Student: How does a nanobody grip a site made mostly of loops, where greasy side chains mingle with polar groups and exposed backbone? Our target is an AP2/ERF family transcription factor from Enterobacterales.

The target sequence is: MRNSISLIELKRLLHYDHDTGVFTRKISWKNTHPVGSIVGVVDRDGYLKAVVKGKTYLLHRLAWFYVHGSWPVGTIDHIDLDKQNNKIANLRDISFSCNLRNRKKRKNNKSGYKGVCWSNKGAGWRASICVNKKITYLGTFANKEDAALAYDRAAILLHGEYARLNFAGERGHENA

The starting nanobody is: EVQLVESGGGLVQAGGSLRLSCVASGIILGSNQVAWYRQPPGNERDWVATILLRYTSYADSVKGRFTVSRDNAKNTLYLQMNSLEPEDTATYYCWDENNDIWGQGTLVTVSS

In silico complex, binder last:
């Protein structure tokens, strides 16, 4: 398990402005980082990052955590494709967009399976399921069909016979 | 070879204005977080203003009087200082946080 800053500590150290997407310091670290100064530098890939309590964070992930109280399940996508625009309205958790139980498969669902999306950071197909309005991570798989099976097994455990599955009628394969 | 060079300092009467420049060479300021600091005589270096992308932030003592800006085509950071007060007397430095590089400073003296 990675050591991660708590929400209480994050809000004690930094202020996040929803309208600008900018973090500023609430506590001075040293002469070059006084109260009110802007947090972050642009990394070589174009993302904003900062060291907070000795650990490096991507600021779009910190913004999500700051606002929602939980870390993103998957990769945060910048809706306007500007990697430096960290307004919360411009951020979406890609894995969250894959769980659309109340809708037909969306045109932009690249996997073709419920609860299955490509994860750049995991280098594979991420399986997830929505339980009580929270996204539950089920694993990352090289094969999207294996991710779809993982979704189906979780759906069966959670919803029983009323589960809507990727592979209707498939019951004999427990470990796929 | 990597340098930040400040200019535009000098002697000015209280209530006057100056515009400071910080020209970068050997690096591209671009999207870097860059800032102005000042060191009053006999005192510690104090933060004045920061620019990151399109966002700016100012120390309370200079809000409404100072404006930081950047011209990426000229690779230059500016500080427009209006309504100068004797307490603004200091050596002004620019700083690039991404590369941790300071300029050599430019002296501003505000007389009564």
């Amino acid at each position: 398990m990675r050591n991660s800053i708590s929400l209480i500590e994050l809000k004690r150290l930094l202020h996040y402005d929803h309208d600008t997407g900018v973090f500023t310091r609430k506590i001075s670290w040293k002469n070059t980082h006084p109260v009110g100064s802007i947090v972050g530098v642009v990394d070589r890939d174009g993302y904003l990052k900062a060291v907070v309590k000795g650990k490096t964070y991507l600021l779009h992930r910190l913004a999500w955590f700051y606002v929602h109280g939980s870390w993103p399940v998957g990769t945060i996508d910048h809706i306007d494709l500007d990697k430096q625009n960290n307004k919360i309205a411009n951020l979406r958790d890609i894995s969250f967009s894959c769980n659309l139980r109340n809708r037909k498969k969306r045109k932009n669902n690249k996997s073709g399976y419920k609860g299955v999306c490509w994860s750049n950071k995991g280098a594979g197909w991420r399986a997830s399921i929505c339980v009580n309005k929270k996204i539950t991570y089920l694993g990352t798989f090289a094969n999207k069909e294996d991710a779809a099976l993982a979704y189906d097994r979780a759906a069966i455990l959670l919803h029983g016979e009323y589960a809507r599955l990727n592979f209707a009628g498939e019951r004999g394969h427990e470990n796929a | 070879e990597v340098q930040l060079v400040e200019s535009g300092g000098g002697l000015v009467q209280a209530g006057g204005s100056l515009r400071l420049s910080c020209v970068a060479s050997g690096i591209i300021l671009g999207s870097n977080q860059v800032a102005w600091y000042r060191q009053p005589p006999g005192n510690e270096r104090d933060w004045v203003a920061t620019i990151l992308l399109r966002y700016t932030s100012y120390a309370d003592s200079v809000k409404g009087r100072f404006t930081v800006s950047r011209d990426n085509a000229k690779n230059t950071l500016y500080l427009q200082m209006n309504s100068l007060e004797p307490e603004d007397t200091a050596t002004y430095y620019c700083w690039d946080e991404n590369n941790d590089i300071w300029g050599q400073g430019t002296l501003v003296t505000v007389s009564s």

Tutor: It has to cover the nonpolar patches while giving hydrogen-bond partners to any polar groups it takes out of water. All structures and outcomes here are computed predictions, with no laboratory measurement behind them. The starting design has no reliable placement on the target. We compare each variant with the parent, the best design so far, and number residues sequentially along each chain, without an antibody scheme.

Student: Is the W95Y variant expected to be a stronger binder?

Tutor: Yes, it is predicted to be stronger, and it becomes the parent. With tyrosine at this CDR3 position, the nanobody takes a defined orientation, and the ring rests against target T32. The smaller aromatic may fit more easily, though there is no dependable tryptophan structure for comparison.

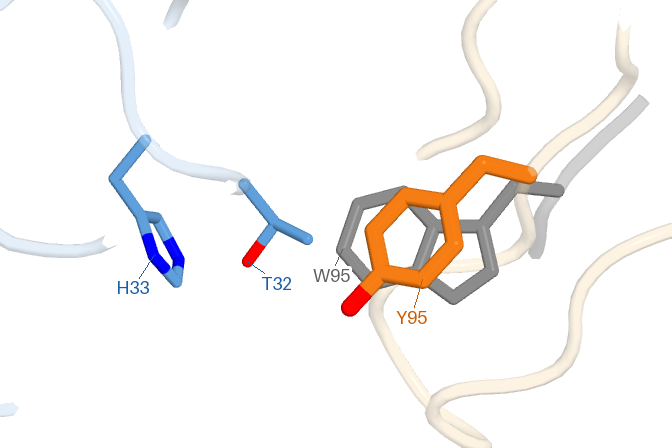
W95Y is shown near target T32 and H33, with the old side chain gray, the new one orange and target residues blue. Each close-up shows one of several predicted models, with close polar atoms joined by dashes; the description keeps to bonds found in a majority of the models.

Student: Compared with the parent, does S57D improve binding?

Tutor: No, predicted binding declines sharply. In CDR2, S57 hydrogen-bonds to the backbone of target G36 and lies against target I38. With aspartate, no convincing complex forms. A carboxylate cannot donate a hydrogen bond as serine can, and its charge is probably costly beside isoleucine.

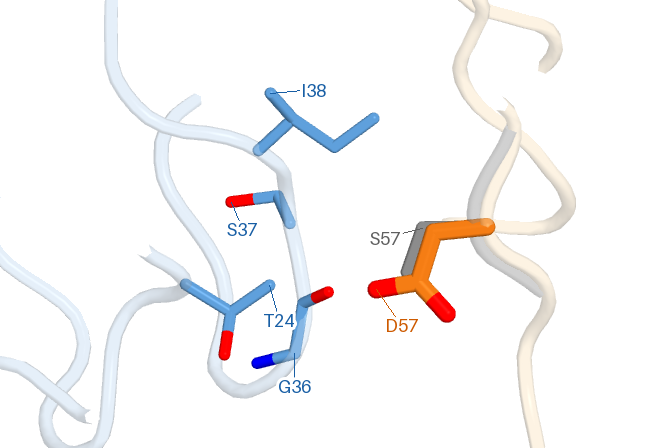
S57D is overlaid on the parent's pose beside target G36, S37 and I38.

Student: Is N98L predicted to be the better binder here?

Tutor: No, it is predicted to be comparable, so the parent stays. N98 in CDR3 touches target V41, whereas leucine finds no lasting partner. That contact seems to contribute little.

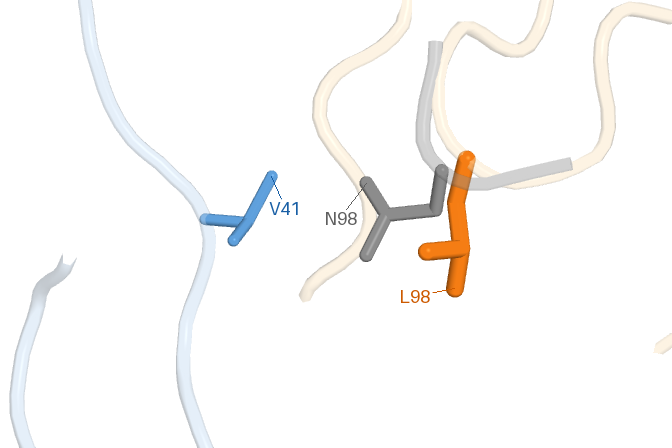
N98L is shown with target V41.

Student: How does Q33N alter the way the binder recognises the target?

Tutor: Predicted recognition improves greatly, and Q33N joins W95Y in the parent. Both amides, at this CDR1 position, hydrogen-bond to the backbone of target I38 and G40, so the contacts alone do not explain the gain. Asparagine is one methylene shorter and may make those bonds with less strain or less loss of freedom.

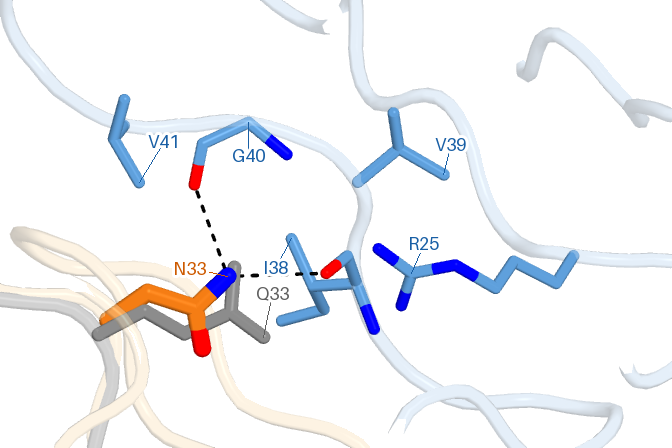
Q33N is shown beside target I38, V39 and G40.

Student: Does L52A make a stronger binder?

Tutor: No, it is predicted to be much weaker. L52 in CDR2 nestles against target I38, G40 and L48, and the alanine variant has no reliable placement. A lone methyl group presumably cannot cover that hydrophobic patch.

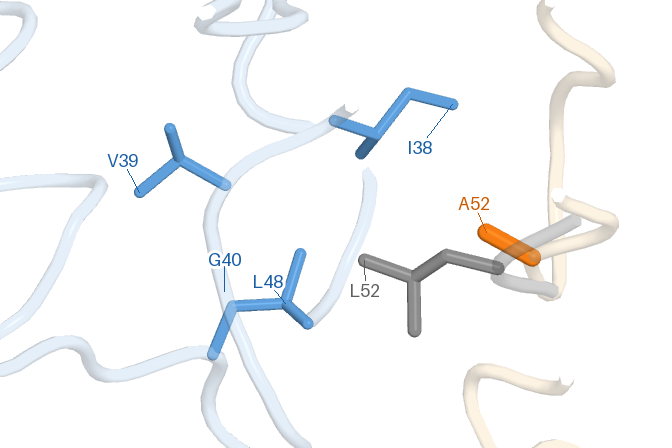
L52A is shown with target I38, G40 and L48.

Student: Does Y55G bind better than the parent?

Tutor: No, modelled binding falls steeply. This CDR2 tyrosine leans on target V22, and with glycine the whole arrangement becomes uncertain. Losing the ring and making the loop more flexible could both contribute.

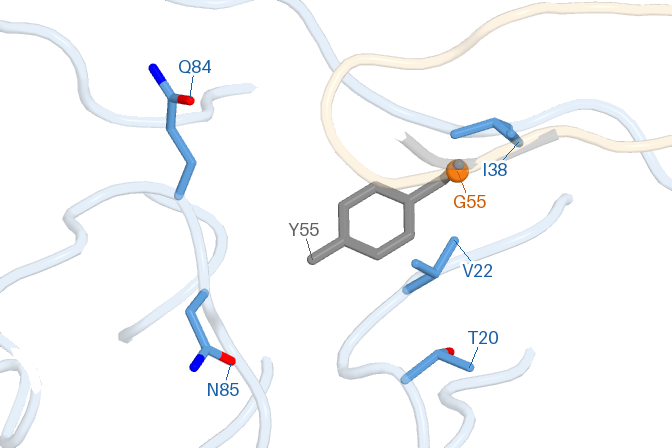
Y55G is overlaid on the parent's pose near target V22, Q84 and N85.

Student: Would Y95S be the better binder?

Tutor: No, it is predicted to be far worse. Serine loses the tyrosine's contact with target T32. The binder's framework Y37 gains a contact with target P34, but that does not compensate. A hydroxyl alone seems insufficient at position 95 without a ring to reach the target.

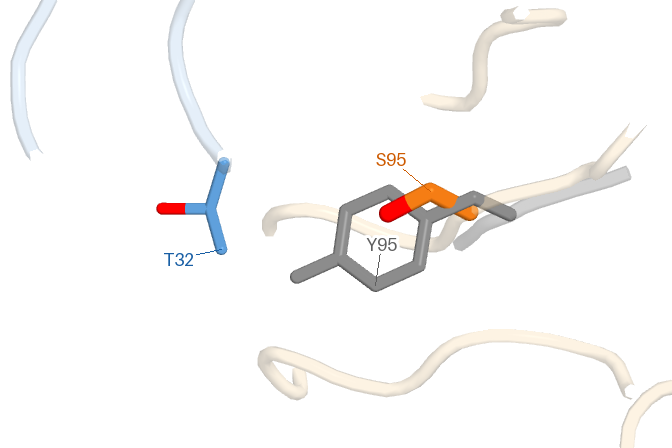
Y95S is shown with target T32.

Student: What does R54K do to recognition?

Tutor: Predicted recognition is essentially unchanged, and the parent keeps arginine. R54 in CDR2 forms a salt bridge with target D82, while lysine makes no persistent contact. The bridge therefore looks dispensable, at least when the positive charge remains.

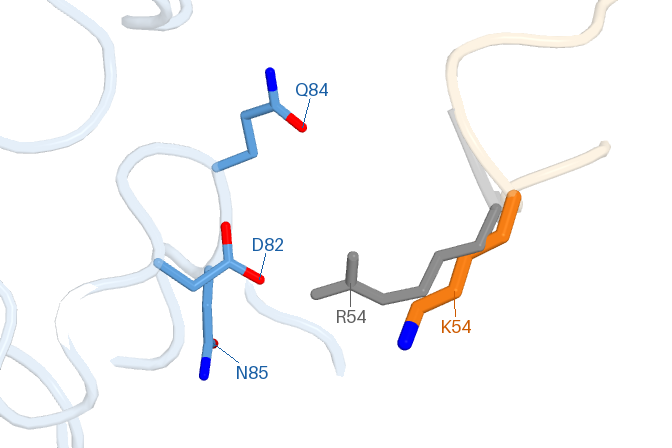
R54K is shown near target D82, Q84 and N85.

Student: Is the T50V variant a stronger binder?

Tutor: No, it is computed to be far weaker. T50 in CDR2 sits against target I38, and valine leaves the nanobody without a clear docking position. The two side chains have nearly the same shape, but valine has a methyl in place of the hydroxyl. Polarity may matter here, although the contact with isoleucine does not show why.

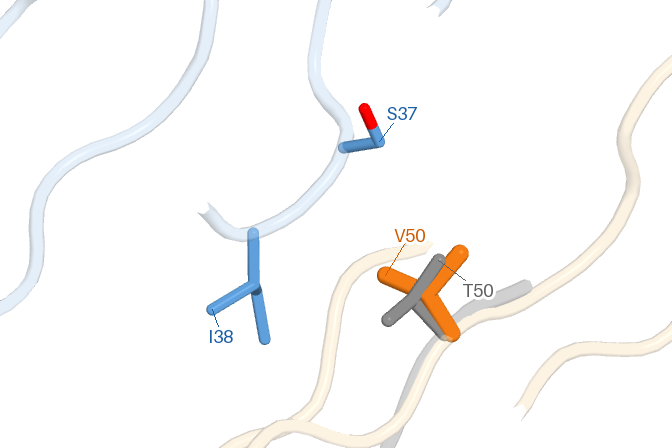
T50V is overlaid on the parent's pose beside target S37 and I38.

Student: Against the parent, does S57F improve binding?

Tutor: No, predicted binding drops heavily, and no trustworthy complex emerges. Phenylalanine cannot reproduce serine's side-chain hydrogen bonding, and its ring probably crowds target G36 and I38. Together with S57D, this suggests a need for something small, neutral and polar.

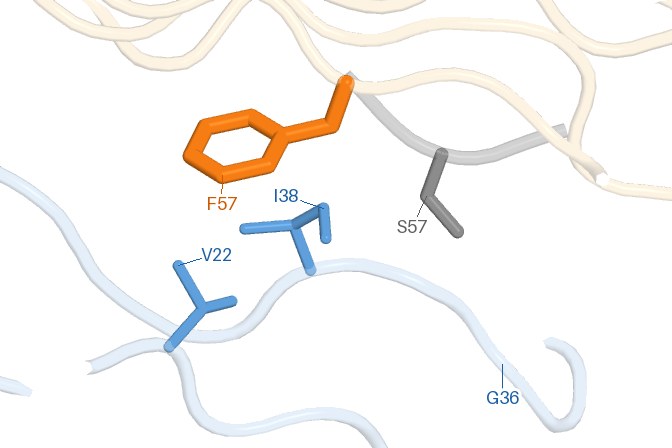
S57F is shown with target V22, G36 and I38.

Student: Is N33E+Y95F predicted to be the better binder?

Tutor: No, it is predicted to be much worse, with no settled orientation. Glutamate puts a longer, charged side chain where N33 bonds to the backbone of target I38 and G40. Phenylalanine removes the hydroxyl from the ring that meets target T32. Losing the amide donor is a plausible cause, but the two effects cannot be separated.

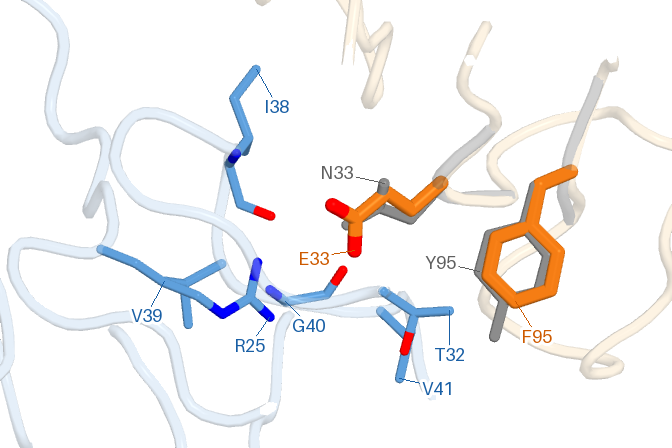
N33E+Y95F is overlaid on the parent's pose near target T32, I38 and G40.

Student: How does G30K+N98R affect recognition?

Tutor: Predicted recognition improves, and both replacements pass into the parent. Position 30 in CDR1 has no consistent target contact before or after, and R98 gives up the asparagine's contact with target V41. Elsewhere, binder Y37 comes against target P34, but that also happens with Y95S, so it is a thin explanation. Added positive charge or altered loop shapes might help, and neither replacement can take the credit alone.

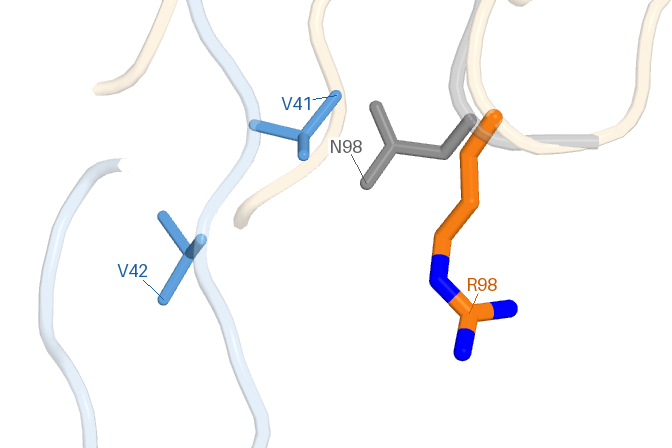
N98R is shown with target V41 and V42.

Student: Does S31D+T56N give a stronger binder?

Tutor: No, the prediction is a much weaker one that cannot be placed with confidence. In the parent, S31 of CDR1 rests on target V42, and T56 of CDR2 only grazes target I38. A charge against valine may be unfavorable, but the replacement at 56 could also disturb its loop.

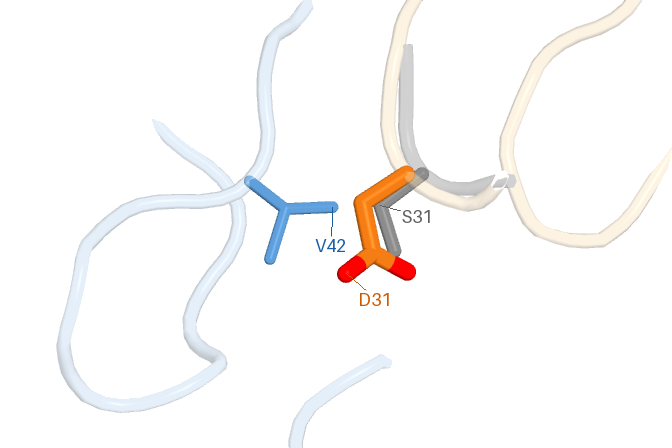
S31D is overlaid on the parent's pose beside target V42.

Student: Does R54L+S57T improve on the parent's binding?

Tutor: No, computed binding declines greatly. Leucine loses the salt bridge to target D82, while threonine keeps serine's hydrogen bond to the target G36 backbone and its contact with target I38. Since R54K loses that bridge harmlessly, the contacts do not account for the drop. The missing positive charge, threonine's extra methyl, or both may be responsible.

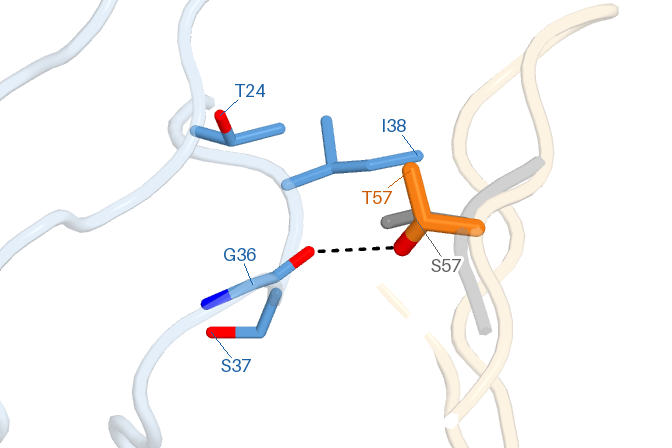
S57T is shown beside target G36, S37 and I38.

Student: Is L53Y expected to be the better binder?

Tutor: No, it is predicted to be worse. L53 in CDR2 touches target V42, L48 and Q84, whereas tyrosine keeps only Q84. Binder Y37 also parts from target P34. The larger, rigid ring probably cannot settle against the hydrophobic pair as leucine does.

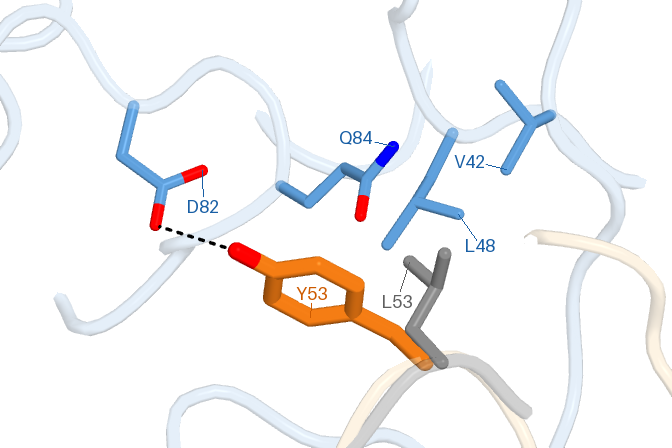
L53Y is shown with target V42, L48 and Q84.

Student: How does N33T+Y95G change recognition?

Tutor: Predicted recognition worsens severely, leaving no dependable complex. Threonine lacks the amide that bonds to the backbone of target I38 and G40, and glycine removes the ring from target T32. Given Y95S, losing the ring might be enough, so this says little about threonine alone.

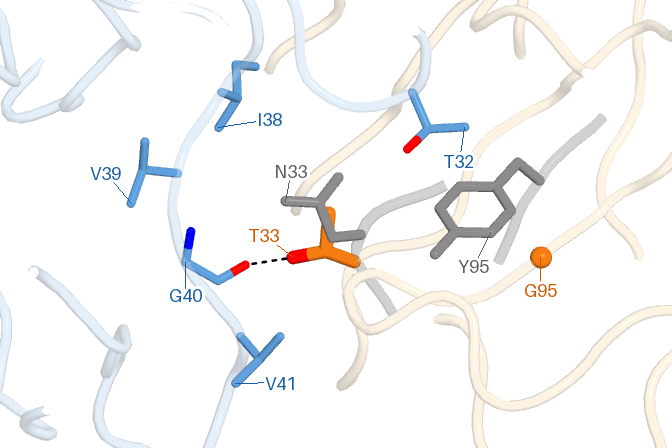
N33T+Y95G is shown near target T32, I38 and G40.

Student: Is the T50H+L53S variant a stronger binder?

Tutor: No, it is predicted to bind about as well, so the parent stays. Histidine lies against target S37, where threonine meets target I38. Serine gives up leucine's packing and hydrogen-bonds to target Q84. Elsewhere, binder S31 gains a backbone-to-backbone hydrogen bond with target V42, binder L52 reaches target V41, and binder S57 bonds to the target I38 backbone, while binder Y37 leaves target P34. These gains and losses appear to balance.

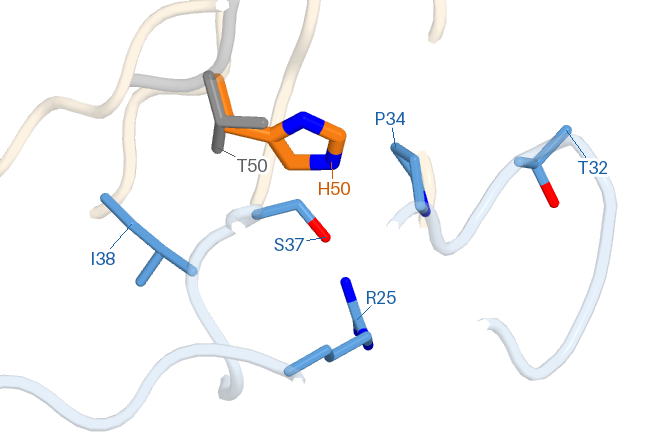
T50H is shown with target P34, S37 and I38.

Student: Which design is best overall?

Tutor: The one carrying G30K+Q33N+W95Y+N98R. It is predicted to bind far better than the start, with a confidently modelled interface.

Its sequence is: EVQLVESGGGLVQAGGSLRLSCVASGIILKSNNVAWYRQPPGNERDWVATILLRYTSYADSVKGRFTVSRDNAKNTLYLQMNSLEPEDTATYYCYDERNDIWGQGTLVTVSS

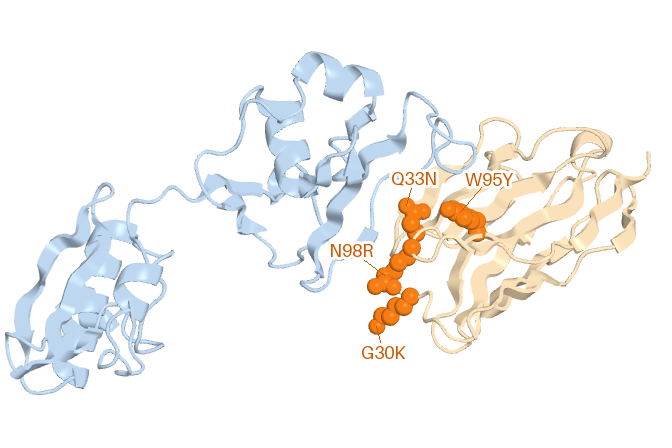
The whole final complex is shown with the target pale blue, the binder pale orange and the side chains that differ from the start as orange spheres.

Student: What does this target want from a binder?

Tutor: The predictions favor short, neutral polar side chains along its exposed backbone: binder N33 for target I38 and G40, and binder S57 for target G36. Around these, they favor leucine at 52 over target I38 and L48, tyrosine at 55 against target V22, and tyrosine at 95 against target T32. Threonine suits position 50 and leucine suits 53, though histidine and serine together do comparably well. K30 and R98 help as a pair without steadily touching the target, and 54 accepts arginine or lysine.

The binder's framework Y37, W47 and W102 also cover the target loop from T32 to S37, and binder E97 forms a salt bridge with target R25, but no variant tests those positions.

The predictions argue against stripping away the side chains at 52, 55 or 95, and against aspartate or phenylalanine at 57, valine at 50 and tyrosine at 53. Acidic residues at 31 and 33 also look risky, although that evidence comes only from paired replacements.